# Designing a minibinder for the CYTH domain-containing protein from Vibrio

The target is a CYTH domain-containing protein from Vibrio.

Target sequence: MKTEIEIERKWLVRPTDEFFKMLESADCIESISQDYLYGDKMLSSRIRVINGVEAVLTIKESTDMVEKCEEKHFPISLDSALNHLKSSCKTINKKRYHVKWADGFVIHFDVFSGYLSGHITAEIEKLPLEKSIEFPCCFDREVTKEAWAKNVNLFDSHSKGLIPRLTA

Starting minibinder: GEDSSEQIEALMDLLIEMDRRFLKMKKKQENGSDDDKEETKKQAKDMKKFIEILAEILEDFARKREKEEKK

A model of the two together, with the target as the first chain:
């Protein structure tokens, strides 16, 4: 078992020319298909298939700090994961671009598709809440502490019309 | 190996806890108001599906462990 505490910050992203140029510089691009299973205030569970070949069950448990969570990862059967994902209308599909940024940080740009088309986020791991760096101009409002923006809530947020429509 | 044993134990603990919560939800479903019953029914359905997936994953880990020990 591997238990990790992760600091994660998230921003909405405007689809500017700068943003698309940054995507071109990505070191790594992952195609991700995922669905959330049972969850409550303190726990979320998800199945994720990466690049059509790697399947993982992740259990996230919230800490006292919203931006920190404890994660456990369990490799699982690809066939089982794919069967689940195709049967769920809530399945999230996105491409994750790994883009190097200042001070050795890596930005994960998530470009969503399907029912979430037009939604774009940026995440930076291991960036403390108090730390200020020069953020790309395409970063819009930080949503780290906003429940509607958490991936586990995106199906509901979409259904309720809560996901902002950002323009360049 | 040893990591597989820890993962099996963690999955077993999670499955036991979720089963305990499931039984609690079934009891609440029997005794709640109509609004509470509908919300609890949805939660119980989600939890039952999660429990089934956890059991399936645990079986996969057990098969992998048995196969590794035969090598």

Every structure and every binding outcome described here comes out of a model; none was measured in a laboratory.

## K to E at position 49, F to N at 50, E to F at 56

Problem: The starting design is the first template. This candidate changes three helix 2 residues: K49 reverses its charge, F50 swaps an aromatic ring for a small polar group, and E56 does the opposite. Does the helix tolerate this?

Solution: No, the trio is predicted to weaken binding greatly, and the template stays. In the template, F50 packs against the target's L37, Y38, S45 and I59, while K49 has no steady contact and E56 only grazes S80. The model finds no reliable placement for the candidate, so its new contacts can't be read. Putting polar N50 where a ring met a largely greasy patch probably hurts, but the three substitutions aren't separated.

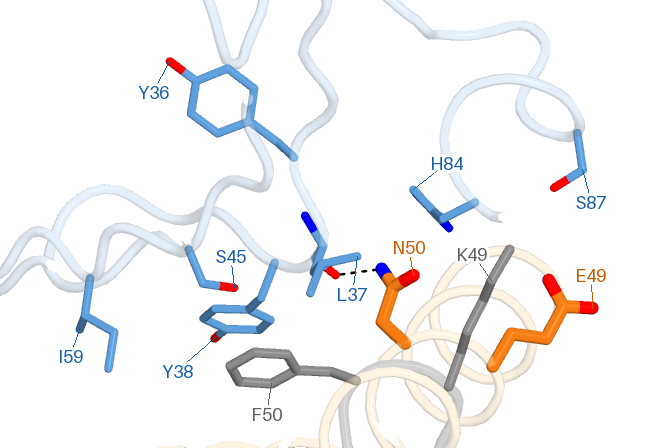
Substitutions F to N at position 50 and K to E at position 49, near the target's L37, Y38, S45 and I59; old side chains are gray, new ones orange and target residues blue. Throughout, dashed lines are the polar contacts of just the one model drawn; the text counts only contacts that most of the models share.

## D to A at position 46

Problem: D46, on helix 2, carries a negative charge. What happens when alanine removes it?

Solution: Binding is predicted to stay about the same, so the template is kept. D46 makes only a marginal contact with the target's Y38, and A46 does likewise. On helix 1, M18 loses its own packing on Y38. With so little contact at position 46 before or after, a small effect is unsurprising.

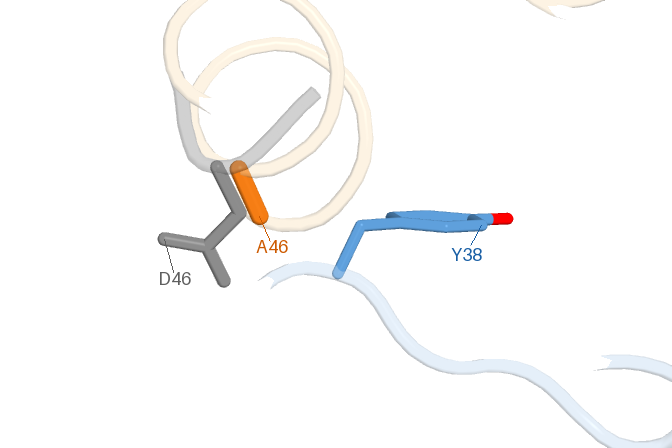
Substitution D to A at position 46, beside the target's Y38.

## M to F at position 18

Problem: M18 sits on helix 1. Does a rigid aromatic ring serve better than methionine's flexible chain?

Solution: Little changes in the predicted binding, and the template stands. M18 packs on the target's Y38, whereas F18 moves to L43. Around it, L14 reaches F74, R21 forms a salt bridge with E61, and D46 packs on Y38. These look like gains, yet the contacts don't explain why they bring no predicted benefit.

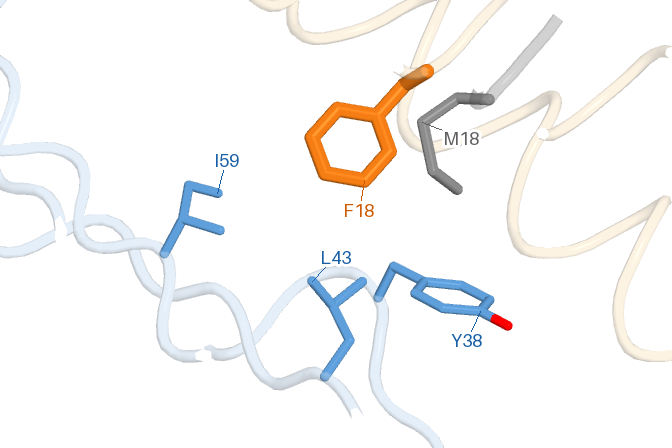
Substitution M to F at position 18, with the target's Y38, L43 and I59.

## K to Y at position 49

Problem: K49 lies on helix 2. Can tyrosine, with both a ring and a hydroxyl, find something to hold there?

Solution: It does, but predicted binding is essentially unchanged and the template remains. K49 has no steady target contact; Y49 packs on the target's H84 and hydrogen-bonds to it. An added contact need not mean a better binder, and the contacts alone don't show what offsets this one.

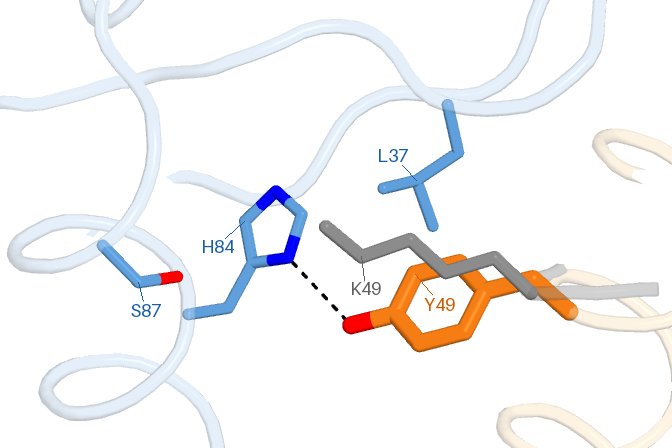
Substitution K to Y at position 49, with the target's H84, L37 and S87.

## E to R at position 6, Q to N at 7, E to R at 17

Problem: This candidate rewrites helix 1 at three places. Two acidic residues become basic, and Q7 is shortened by one carbon. Does the helix gain from the change of charge?

Solution: The set is predicted to strengthen binding by a large margin, and it becomes the new template. E6 gives up a hydrogen bond to the backbone of the target's M1, and R6 finds no steady replacement. N7 keeps Q7's packing on F74 but loses M1. R17, where E17 had no steady contact, forms a salt bridge with the target's E61. That pairing of opposite charges is a plausible source of the gain, though the three substitutions arrive together.

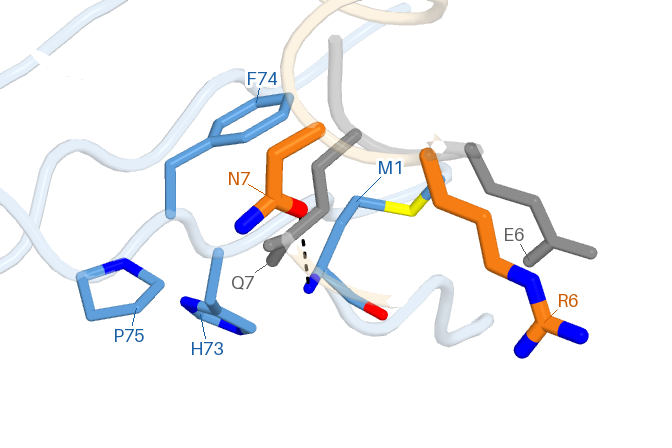
Substitutions Q to N at position 7 and E to R at position 6, near the target's M1, H73, F74 and P75.

## A to L at position 10, R to F at 21, M to W at 47

Problem: Here three residues across both helices become larger or greasier. Does extra hydrophobic bulk help?

Solution: It is predicted to weaken binding severely, and the template is retained. In that template, A10 packs on the target's F74, R21 pairs with D40 in a salt bridge, and M47 packs on Y38. The candidate has no trustworthy modelled placement, so the fate of these contacts is unknown. Crowding by the added bulk is one possible reason, as is the loss of R21's charge; the bundle can't tell them apart.

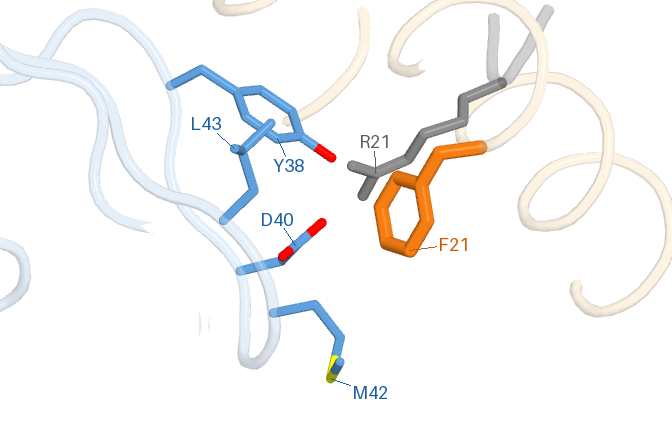
Substitution R to F at position 21, with the target's Y38, D40, M42 and L43.

## E to Q at position 59

Problem: E59 is on helix 2. Does neutralizing it, at nearly the same size, matter?

Solution: Apparently not: predicted binding holds steady, and the template is unchanged. Neither E59 nor Q59 has a steady contact with the target, which fits a position lying away from the interface.

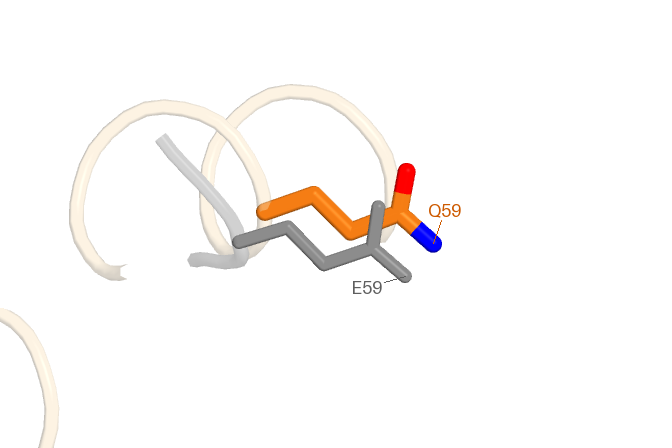
Substitution E to Q at position 59, with no target residue close enough to be drawn.

## L to Q at position 11, D to E at 60, F to M at 61

Problem: One helix 1 leucine turns polar, while near the end of helix 2 an acid lengthens and a ring becomes a flexible chain. Can the interface absorb all three?

Solution: This candidate is predicted to bind far more weakly, so the template carries on. L11 packs on the target's F74, but Q11 merely brushes P75. E60 gains a hydrogen bond to S80, and M61 packs on I76, where F61 had only light contacts. Meanwhile N7 and A10 both lose F74, and M18 loses Y38. A polar side chain suits greasy F74 poorly, which may explain part of the drop, though the substitutions are not tested apart.

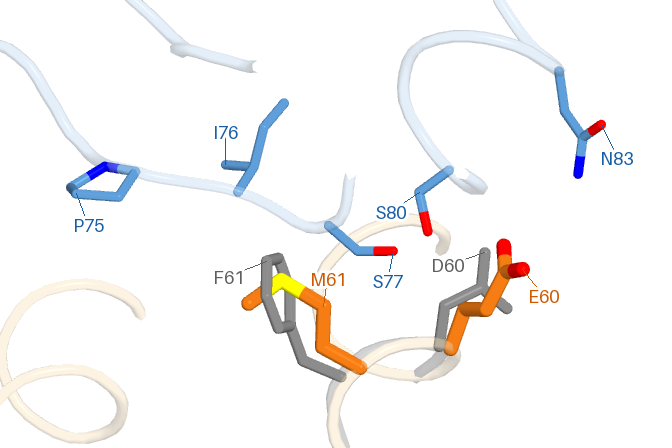
Substitutions F to M at position 61 and D to E at position 60, near the target's P75, I76, S77 and S80, with the old binder laid onto the new pose.

## L to H at position 14

Problem: L14 is a helix 1 leucine. Will histidine, similar in bulk but more polar, do the same job?

Solution: No, this single substitution is predicted to weaken binding, and the template stays. Both L14 and H14 pack on the target's I59, but the surroundings shift: F50 loses I59, and M18 trades Y38 for L43. Histidine's polarity is probably a poorer match for a hydrophobic partner, even with the contact kept.

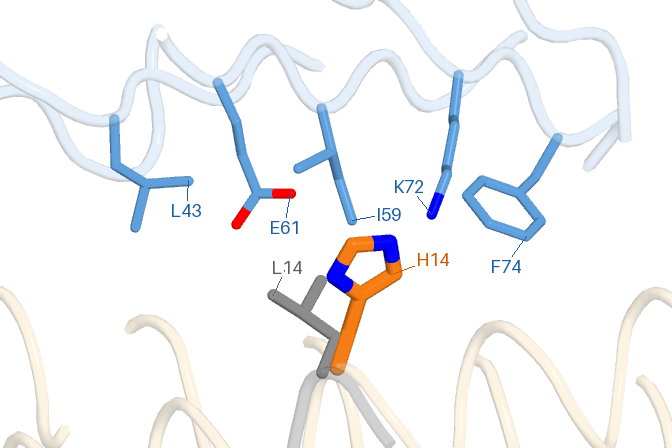
Substitution L to H at position 14, with the target's I59, L43, E61, K72 and F74.

## M to F at position 18, on the new template

Problem: This substitution made little difference on the starting design. Does it behave differently with R6, N7 and R17 in place?

Solution: This time it is predicted to strengthen binding, and F18 joins the template. M18 packs on the target's Y38; F18 packs on L43 and I59, where on the starting design it reached only L43. L14 also gains F74, and L54 gains L57. A broad ring covering two hydrophobic residues is a likely reason, and the contrast shows that a substitution's value can depend on its background.

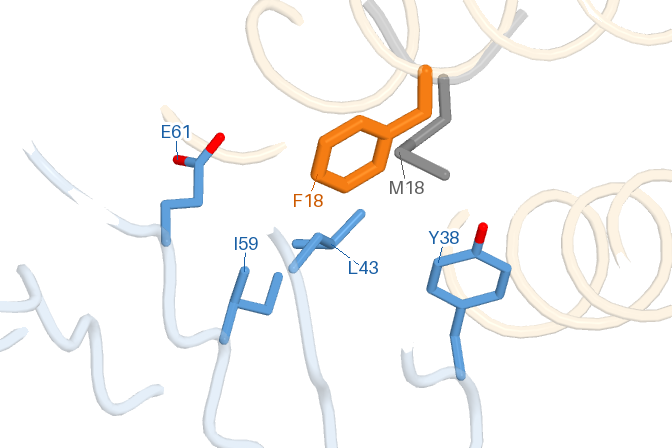
Substitution M to F at position 18 on the later template, with the target's Y38, L43, I59 and E61.

## D to A at position 46, F to M at 61

Problem: Helix 2 loses a charge at position 46 and a ring at 61. Is either missed?

Solution: The pair is predicted to strengthen binding, and both substitutions are carried forward. A46 keeps D46's packing on the target's Y38. M61 has no steady contact, whereas F61 packed on F74, but I57 now packs on L57. Removing a charge beside an aromatic ring may help, yet D46 to A alone changed little on the starting design, so the credit remains shared.

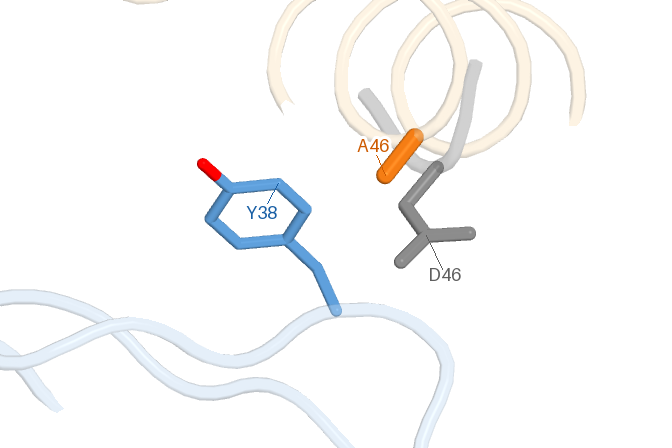
Substitution D to A at position 46, beside the target's Y38.

## R to I at position 17, A to F at 46, I to L at 53

Problem: Three positions become or stay hydrophobic. Can greasy side chains replace R17's charge?

Solution: The candidate is predicted to weaken binding, and the template holds. F46 still packs on the target's Y38 and L53 on L37, as their predecessors did. The clear difference is at I17, which has no steady contact in place of R17's salt bridge with E61. Losing that charge pair is the likeliest cause, but the other two may contribute.

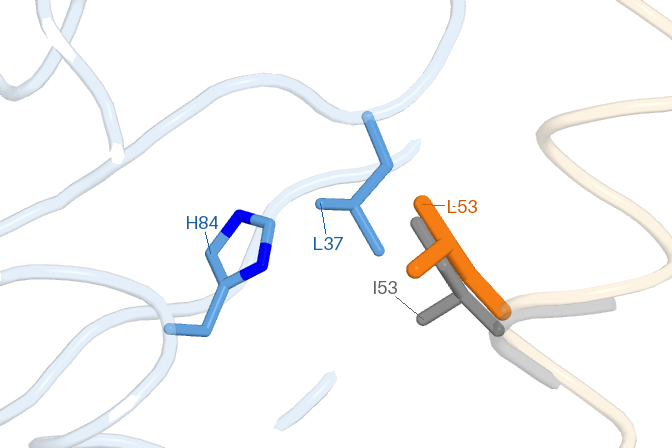
Substitution I to L at position 53, with the target's L37 and H84.

## R to Q at position 21

Problem: R21 is helix 1's other arginine facing an acidic target residue. Is its charge needed too?

Solution: Predicted binding stays about level without it, and the template keeps R21. The salt bridge to the target's D40 disappears, leaving Q21 just touching L43, while K64 begins to pack on S77. Polar, uncharged glutamine seems acceptable here, so this salt bridge appears to add little.

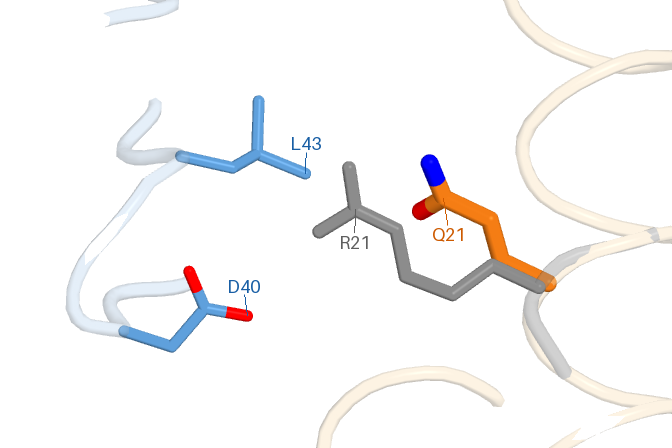
Substitution R to Q at position 21, with the target's D40 and L43.

## R to T at position 17, I to L at 57

Problem: R17 becomes a short, neutral threonine, and I57 on helix 2 becomes its isomer, leucine. How much does the pair cost?

Solution: It is predicted to weaken binding, so the template is unaltered. T17 has no steady contact, and the salt bridge to the target's E61 is gone. L57 packs on I76 instead of L57 of the target. D60 gains hydrogen bonds to S77 and S80, evidently without making up the difference. The missing charge pair is again a reasonable suspect, not a proven one.

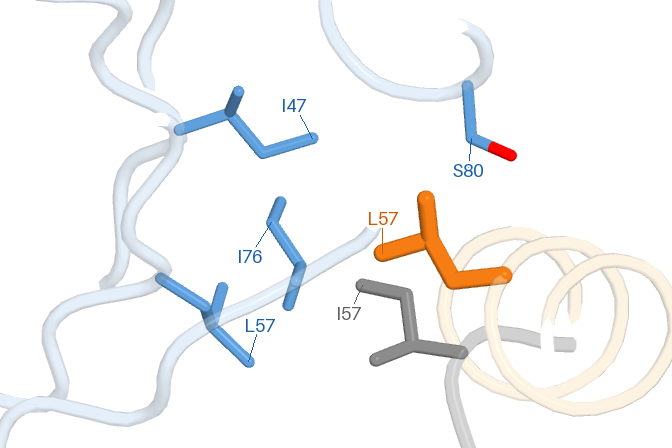
Substitution I to L at position 57, with the target's I47, L57, I76 and S80.

## F to M at position 18, M to F at 47, I to M at 53

Problem: Position 18 returns to methionine while 47 gains a ring and 53 a flexible chain. Does it matter where the ring sits?

Solution: This arrangement is predicted to weaken binding, and the template continues. M18 keeps the target's L43 but loses I59. F47 still packs on Y38 and M53 on L37, while I57 loses L57. The smaller hydrophobic reach at position 18 may be to blame, but three substitutions moved at once.

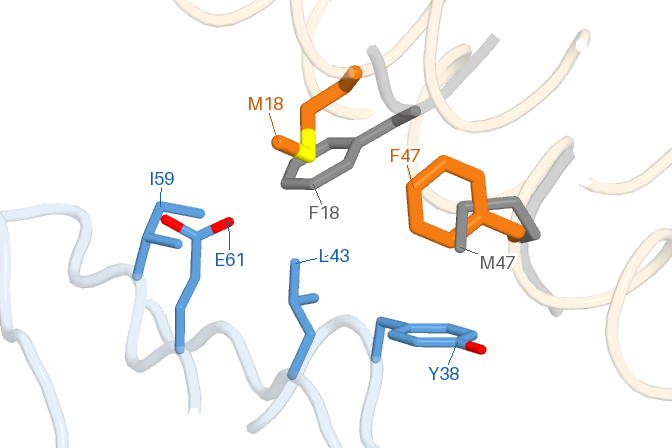
Substitutions F to M at position 18 and M to F at position 47, with the target's Y38, L43, I59 and E61.

## A to Y at position 10, M to S at 47

Problem: Tiny A10 becomes a large tyrosine, and M47 shrinks to polar serine. Can one big side chain pay for a lost one?

Solution: The exchange is predicted to weaken binding drastically, and the template survives. Y10 looks impressive: it packs on the target's M1, I59, K72 and F74 and hydrogen-bonds to E61, where A10 touched only F74. But S47 barely reaches Y38, L14 loses F74, F18 loses I59 and L54 loses L57. Perhaps the bulky Y10 displaces its neighbors, though S47 may share the blame.

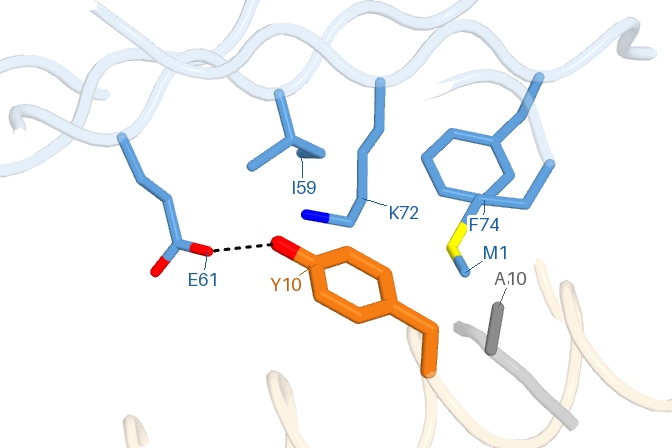
Substitution A to Y at position 10, with the target's M1, I59, E61, K72 and F74.

## R to M at position 17, M to A at 47

Problem: M17 keeps length without charge, and A47 keeps only a stub of methionine. Is that enough?

Solution: It is not: binding is predicted to weaken, and the template is left as it was. M17 makes no steady contact, so the salt bridge to the target's E61 is lost again. A47 still packs on Y38, but F18 gives up I59 and L54 gives up L57. Lost charge and lost hydrophobic bulk both fit the result.

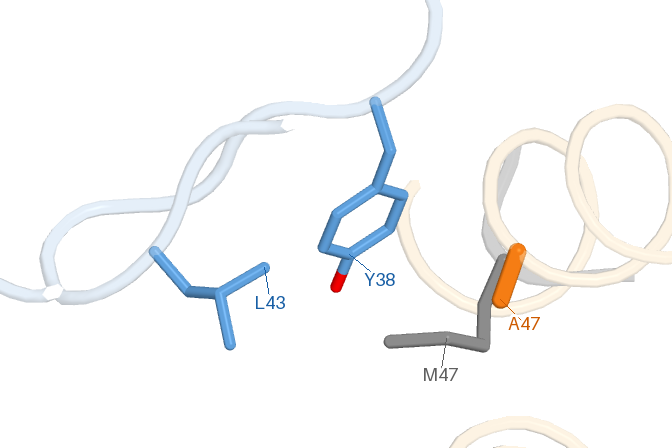
Substitution M to A at position 47, with the target's Y38 and L43.

## The final design

The best design is therefore the template formed by D to A at position 46 and F to M at 61, on top of the earlier gains at 6, 7, 17 and 18. It is predicted to bind far more strongly than the starting design.

Final minibinder: GEDSSRNIEALMDLLIRFDRRFLKMKKKQENGSDDDKEETKKQAKAMKKFIEILAEILEDMARKREKEEKK

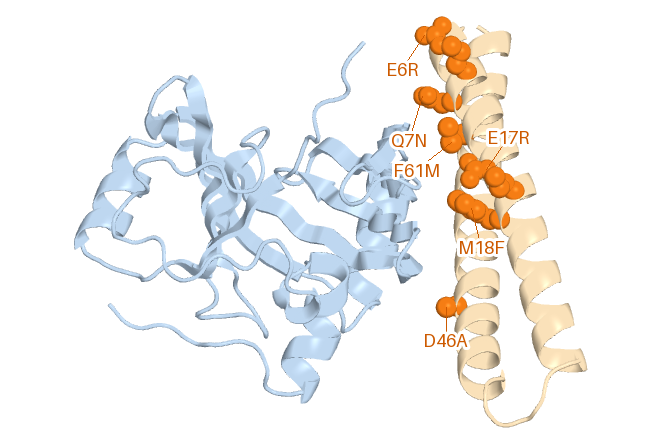
The whole final complex, with the target in pale blue, the binder in pale orange, and side chains that differ from the start as orange spheres.

## What this target wants from a binder

The predictions favor two helices with a hydrophobic core and a well-placed positive charge. On helix 1, L11 and L14 should stay greasy to meet the target's L57 and F74; histidine at 14 costs binding by itself, while glutamine at 11 failed only in company. Position 10 seems to want a small residue, since both larger versions did badly, each within a bundle. F18 suits L43 and I59, at least once the other helix 1 changes are present.

Arginine at 17 fits the target's acidic E61. Every candidate that lost it fared worse, always alongside other substitutions. Arginine at 21 can pair with D40, but glutamine does about as well.

On helix 2, M47, F50, I53, L54 and I57 form the hydrophobic face toward L37, Y38, L57 and I59. Replacements tried at 47, 50, 53 and 57 all sat in weaker candidates, so keeping these residues is the cautious choice. Small, uncharged alanine is suitable at 46. Positions 49 and 59 tolerate at least some change.

Avoid polar groups against the greasy patches, bulk at position 10, and judging a design by its number of contacts: Y10 and Y49 both added contacts without a predicted gain.